The starting design is an antibody Fv that sits against the strands and loops of a rubredoxin from Alcaligenaceae.

Target: MQAVALNFPRAASCSANPPAQRSPAAQEAGDEADREFNVWACVLCSFVYDEAEGLPSEGIAPGTRWEDVPEEWCCPDCSAKKSDFEMVKI

Starting design: VH: EVQLVESGGGLVRPGRSLRLSCTVSGFTFSIFAISWVRQAPGKGLEWISFIRTKADSYTKEYAASVKGRFTISRDDSKNIAYLQMNSLKTEDTAVYYCTRLLIIDRGEPYYYLLSVWGQGTTVTVSS VL: DIQMTQSPSSLSASVGDRVTITCRTSQDIDDGLAWYQQKPGKAPKLLIFDATRVLTGVPSRFSGSGSGTVFTLTISSLQPEDFAAYYCQQTYELPITFGQGTRLEIK

A model of the two together, with the target as the first chain:
Amino acid sequence: MQAVALNFPRAASCSANPPAQRSPAAQEAGDEADREFNVWACVLCSFVYDEAEGLPSEGIAPGTRWEDVPEEWCCPDCSAKKSDFEMVKI
Amino acid sequence: EVQLVESGGGLVRPGRSLRLSCTVSGFTFSIFAISWVRQAPGKGLEWISFIRTKADSYTKEYAASVKGRFTISRDDSKNIAYLQMNSLKTEDTAVYYCTRLLIIDRGEPYYYLLSVWGQGTTVTVSS
Amino acid sequence: DIQMTQSPSSLSASVGDRVTITCRTSQDIDDGLAWYQQKPGKAPKLLIFDATRVLTGVPSRFSGSGSGTVFTLTISSLQPEDFAAYYCQQTYELPITFGQGTRLEIK
Repeated sequence: MQAVALNFPRAASCSANPPAQRSPAAQEAGDEADREFNVWACVLCSFVYDEAEGLPSEGIAPGTRWEDVPEEWCCPDCSAKKSDFEMVKI
Repeated sequence: EVQLVESGGGLVRPGRSLRLSCTVSGFTFSIFAISWVRQAPGKGLEWISFIRTKADSYTKEYAASVKGRFTISRDDSKNIAYLQMNSLKTEDTAVYYCTRLLIIDRGEPYYYLLSVWGQGTTVTVSS
Repeated sequence: DIQMTQSPSSLSASVGDRVTITCRTSQDIDDGLAWYQQKPGKAPKLLIFDATRVLTGVPSRFSGSGSGTVFTLTISSLQPEDFAAYYCQQTYELPITFGQGTRLEIK
């Protein structure tokens, strides 16, 4: 464990972004493809999740709607939970 | 790691001007509304002004107490917001905080939340 | 403008006490209320928004309740680090307004 402890997912308080939760598979096709993409701001810090851009560095493809981001995902900058985010007007 | 840092405070005589700066680091400044809030010595918090983003044509709002004397602005290329304070009065003496304003979209109404605060800069207006 | 009145204006309490601070508004603001803590010489820190949503990292002894025109901040078991001023803010409309503050002192 000590020699490889750092290759495990993050601590239980903030789960790793699961690669198994595929953003395109979680997106509903059809009428939701026409919906305007929204911006979700972390209330605690300045991180923003822009649905149009996704978060490809963590395996979340562009166009992934907020509801399709895993509930255990947390803010990469401050570890805030999804419940600390709000949809905002820019 | 995200910071809003105010500067430009100081001692100034009534009737004079000061410009405060709010320098933002650690994120994309251009997509956030920025607000100023002040706190007179021993008193509570008073909202002063905010400026929205380029996407909203830099819409600005002012509290009645400063409208016509203070001007908010921003330079997105430098990640700086400004508060130009003209015709300063002794009642403008306060710590001035820069804050991130979230305009929360609930369909309607929109909510106005001051989410992240700088540590403030002190303005003293005295003869 | 929406007027915000906090009570009490100041309060002394002992470690372990349950403390309640009330914010009353001049009109119905639904759940559009936030609570801030301000320690001496520091900037305000957001604790709670939408009346009841406690931010990650805020100790679980803090809670918010209320809707409409009467809102409360509760600290269930007061700790020494809770000595601070507390402010409510209505988020419901412009201009942004705050309560006058409650200064909490430890006996």

The VH CDR-H3 loop pairs its backbone with target M87 and K89, while CDR-H1 lies over target S46, V48 and I90. VL meets target V43, L44, D84 and E86. Binder residues are marked VH or VL and numbered sequentially along each chain. Every structure and binding effect described here is computed, not measured. Each mutant is made from, and compared with, the best design so far, called the reference.

Problem: VH F27 rests on target S46, and VL R53 bonds to the target's S83 backbone and E86 side chain. What do VH F27T and VL R53L do?

Solution: Predicted affinity is about the same, and the reference stays. Threonine still meets S46, while leucine only grazes E86. The lost polar bonds seem dispensable, unless the two changes offset each other.

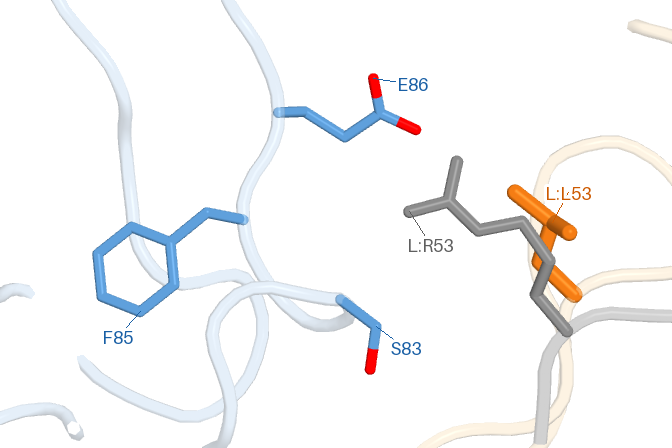
VL R53L near target S83, F85 and E86, with the old side chain gray, the new one orange and target residues blue. Here and below, any dashes link polar atoms that lie close in one sampled model; the text counts only contacts that most of the models share.

Problem: VL L55 lies against target V43, L44 and D84. How does VL L55K fare?

Solution: This mutant is predicted to bind more weakly and is dropped. Lysine keeps only L44, and neighbouring VL T56 touches L44 but loses its backbone hydrogen bond to D84. A charged tip probably suits this largely hydrophobic patch poorly.

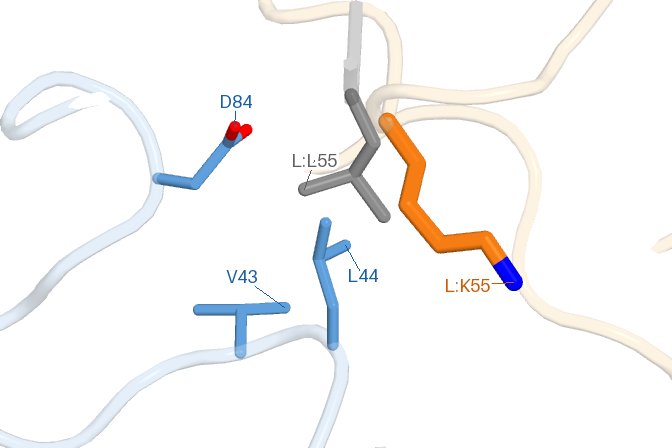
VL L55K beside target V43, L44 and D84.

Problem: VH R106 forms a salt bridge with target E86, and VH Y110 leans on target K89. What follows from VH R106N with VH Y110S?

Solution: Predicted affinity is far lower, so neither is kept. The mutant cannot be placed reliably, leaving its contacts unknown. Shorter side chains may give up both charge pairing and aromatic packing, but their shares cannot be separated.

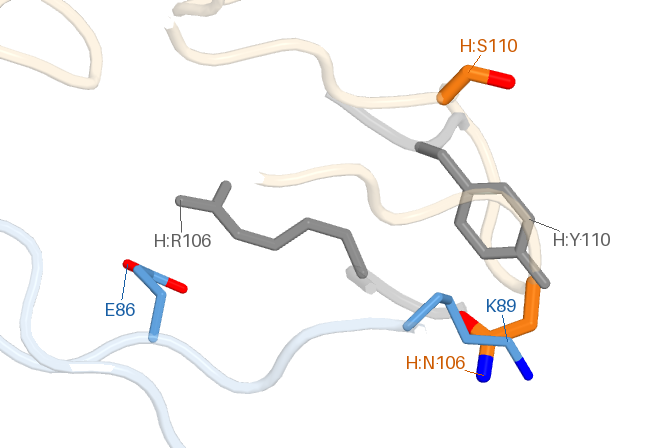
VH R106N and Y110S, laid onto the earlier design's pose, with target E86 and K89.

Problem: VL D50 sits near target E86, another negative charge. What is the effect of VL D50Q?

Solution: The change is predicted to be harmless but brings no gain and is not adopted. Glutamine just brushes E86, and VH T28 replaces VH F27 in contacting target S46. The repulsion apparently costs little.

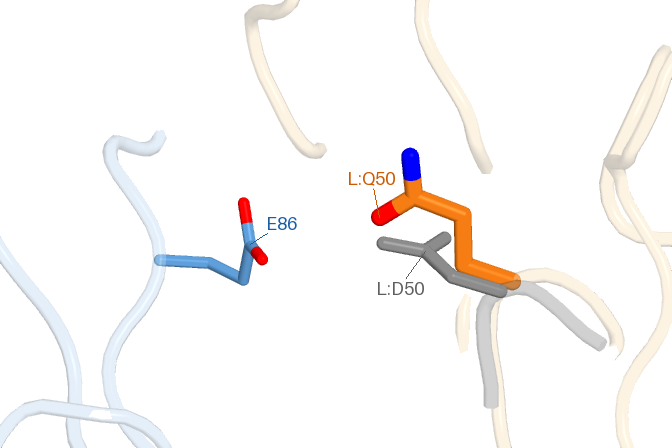
VL D50Q next to target E86.

Problem: VH I103 touches target K89 and shares a backbone hydrogen bond with it. What happens with VH I103V?

Solution: The mutant is predicted to bind more tightly and becomes the reference. Valine keeps the hydrogen bond but loses the packing, so contacts do not explain the gain. A smaller, still beta-branched residue may fit the paired backbones more easily.

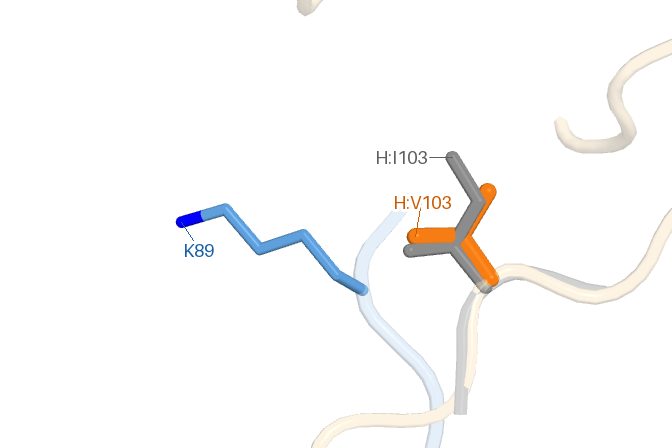
VH I103V alongside target K89.

Problem: VH I34 has no lasting target contact, whereas VL L55 meets target V43, L44 and D84. What if VH I34M accompanies VL L55K?

Solution: The pair is predicted to be harmful and is discarded. Methionine stays clear of the target, and lysine again holds only L44. Given its earlier showing alone, lysine is the likely cause.

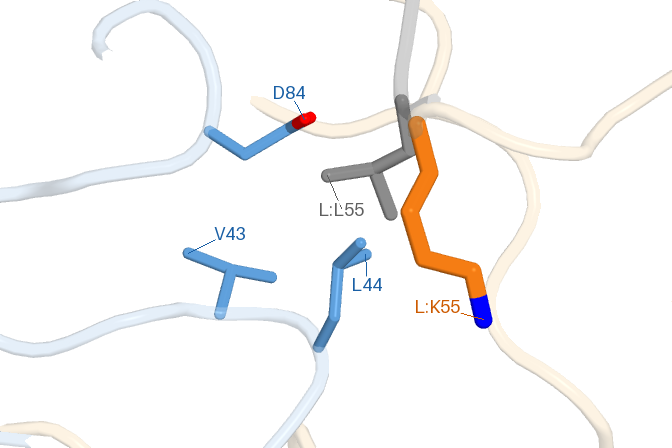
VL L55K with target V43, L44 and D84.

Problem: VH Y111 makes no stable target contact, and framework residue VL F49 presses on target V43 and E86. How do VH Y111R and VL F49L affect binding?

Solution: Predicted affinity is higher, and both enter the reference. Leucine retains V43, and arginine has no steady partner. Elsewhere, VH V103 gains packing on target K89 and VH R106 bridges to E86, though some other contacts lapse. CDR-H3 may settle better, but neither change can take sole credit.

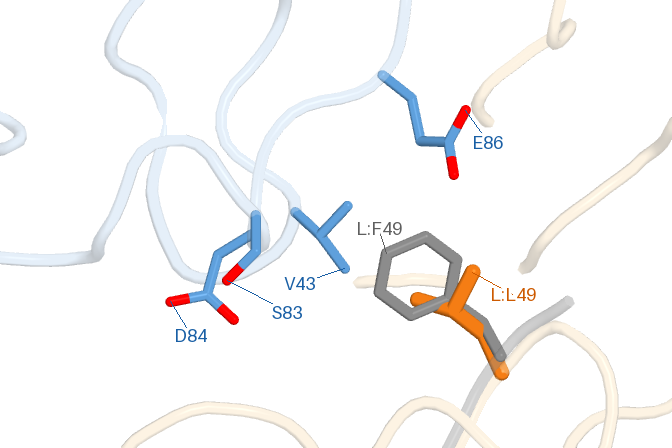
VL F49L among target V43, S83, D84 and E86.

Problem: VH R52 hydrogen-bonds to the backbone of target I90, and VL T56 bonds to target D84 through backbone and side chain. What comes of VH R52Y with VL T56L?

Solution: Weaker binding is predicted, and the reference stands. Tyrosine loses hold of the target, while leucine rests on target L44 and A80. This packing and a new salt bridge from VH D56 to target K89 apparently cannot repay the lost hydrogen bonds.

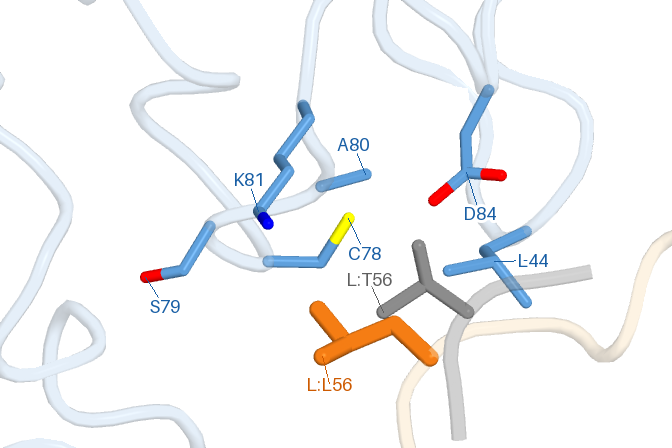
VL T56L amid target L44, C78, S79, A80, K81 and D84.

Problem: VH T53 touches target I90, and VH D105 lies against target M87, bonded backbone to backbone. What do VH T53V and VH D105N bring?

Solution: Predicted affinity hardly moves, so neither is carried forward. Valine still touches I90, and asparagine keeps the bond while also reaching target V88 and K89. A backbone bond plausibly has little need of the side chain's charge.

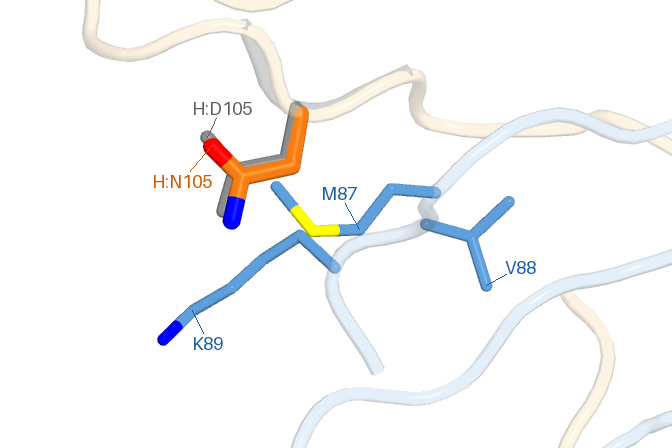
VH D105N along target M87, V88 and K89.

Problem: VH V103 packs and pairs with target K89, and VH I104 contacts target E86. How do VH V103L and VH I104L compare?

Solution: This mutant is predicted to bind more weakly and is set aside. The backbone bond and E86 contact survive, but VH L103 does not pack against K89. Beta-branched residues favor extended backbones, so losing two may loosen this stretch.

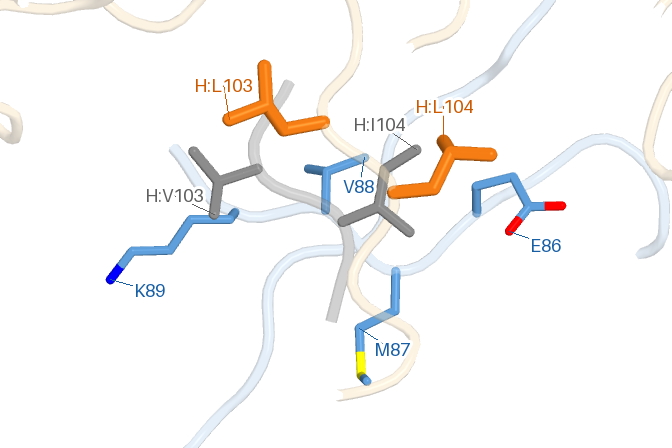
VH V103L and I104L facing target E86, M87, V88 and K89.

Problem: Neither VH E108 nor VL D30 consistently touches the target. What results from VH E108P with VL D30S?

Solution: Predicted affinity is lower, and the reference is unchanged. Neither new residue engages the target. VH T53 leaves target I90 and VH D56 pairs with target K89, which offers no clear explanation. Proline may restrict the shape of CDR-H3.

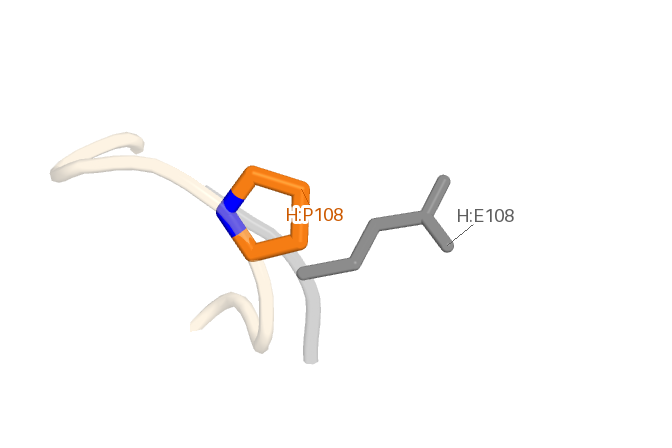
VH E108P, with the old binder laid onto the new pose and no target residue close enough to draw.

Problem: VH I31 sits on target V48 and I90, while VH P109 lacks a steady target contact. What about VH I31Y with VH P109Y?

Solution: Together they are predicted to be helpful, giving a new reference. VH Y31 keeps both contacts, adds target V39 and D50, and hydrogen-bonds to D50. Its broad ring and polar tip probably suit this hydrophobic patch with an acidic edge. VH Y109 stays off the target but could contribute through loop shape.

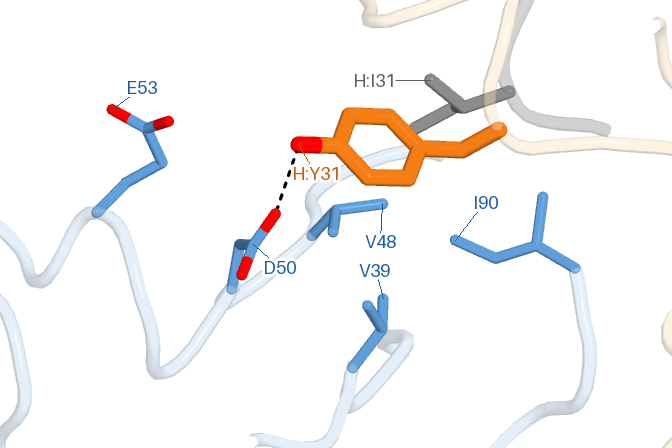
VH I31Y with target V39, V48, D50, E53 and I90.

Problem: VH S115 only skims target V43. What does VH S115T do?

Solution: Binding is predicted to stay much the same, and serine remains. Threonine hydrogen-bonds to the V43 backbone, perhaps merely replacing a bond to water.

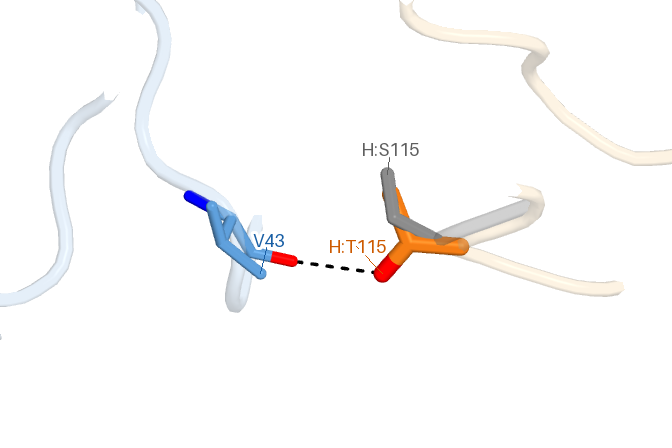
VH S115T near target V43.

Problem: VL L49 now just grazes target E86, and VL L55 covers target V43 and L44. How do VL L49Y and VL L55Y fare?

Solution: The mutant is predicted to bind far more weakly and is rejected. Both tyrosines contact V43, and VL Y55 also bonds to its backbone and touches L44. These contacts do not explain the loss, though two large rings may crowd the site.

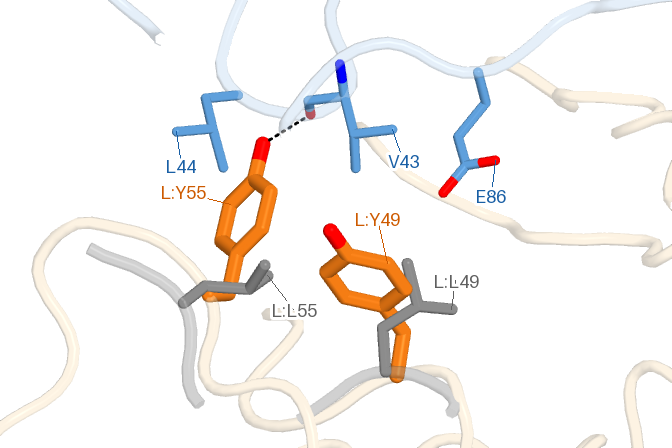
VL L49Y and L55Y near target V43, L44 and E86, with the old binder laid onto the new pose.

Problem: VH T53 rests on target I90, and VH D105 pairs with target M87 and touches V88. What happens with VH T53N and VH D105E?

Solution: The pair is predicted to be harmless, without benefit, so the reference holds. Asparagine scarcely reaches I90, while glutamate preserves the backbone bond and adds target K89. Both positions again appear tolerant.

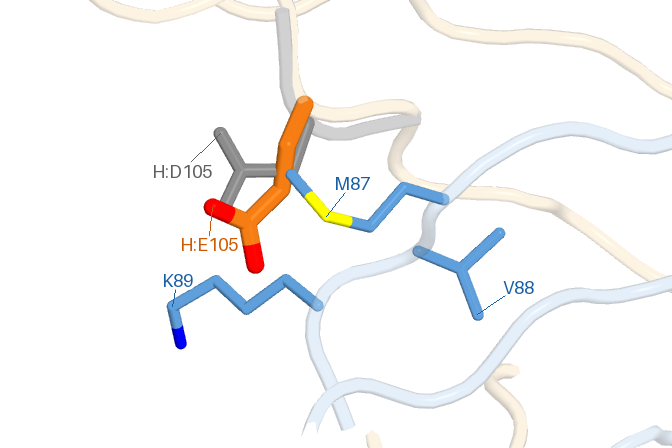
VH D105E beside target M87, V88 and K89.

The best design carries VH I31Y, I103V, P109Y and Y111R with VL F49L. Its interface is modelled with confidence, and its predicted affinity is far higher than the starting design's.

Final design: VH: EVQLVESGGGLVRPGRSLRLSCTVSGFTFSYFAISWVRQAPGKGLEWISFIRTKADSYTKEYAASVKGRFTISRDDSKNIAYLQMNSLKTEDTAVYYCTRLLVIDRGEYYRYLLSVWGQGTTVTVSS VL: DIQMTQSPSSLSASVGDRVTITCRTSQDIDDGLAWYQQKPGKAPKLLILDATRVLTGVPSRFSGSGSGTVFTLTISSLQPEDFAAYYCQQTYELPITFGQGTRLEIK

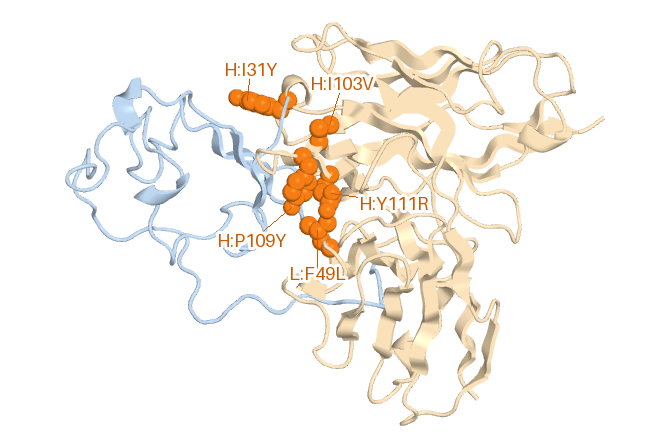
The whole final complex, with the target pale blue, the binder pale orange and side chains that differ from the start as orange spheres.

The predictions favor a binder that pairs its backbone with target M87 and K89, using beta-branched VH V103 and I104, while VH 105 accepts several polar side chains. They favor tyrosine at VH 31, reaching target D50, and leucines at VL 49 and 55 near the target's V43 loop. VH R52, R106 and Y110 and VL T56 seem worth keeping for their polar bonds and packing, although most of these preferences come from paired changes.

They disfavor lysine at VL 55, tyrosines at both VL 49 and 55, leucines at both VH 103 and 104, shortening VH 106 and 110 together, and possibly proline at VH 108. Extra contacts alone do not ensure higher predicted affinity.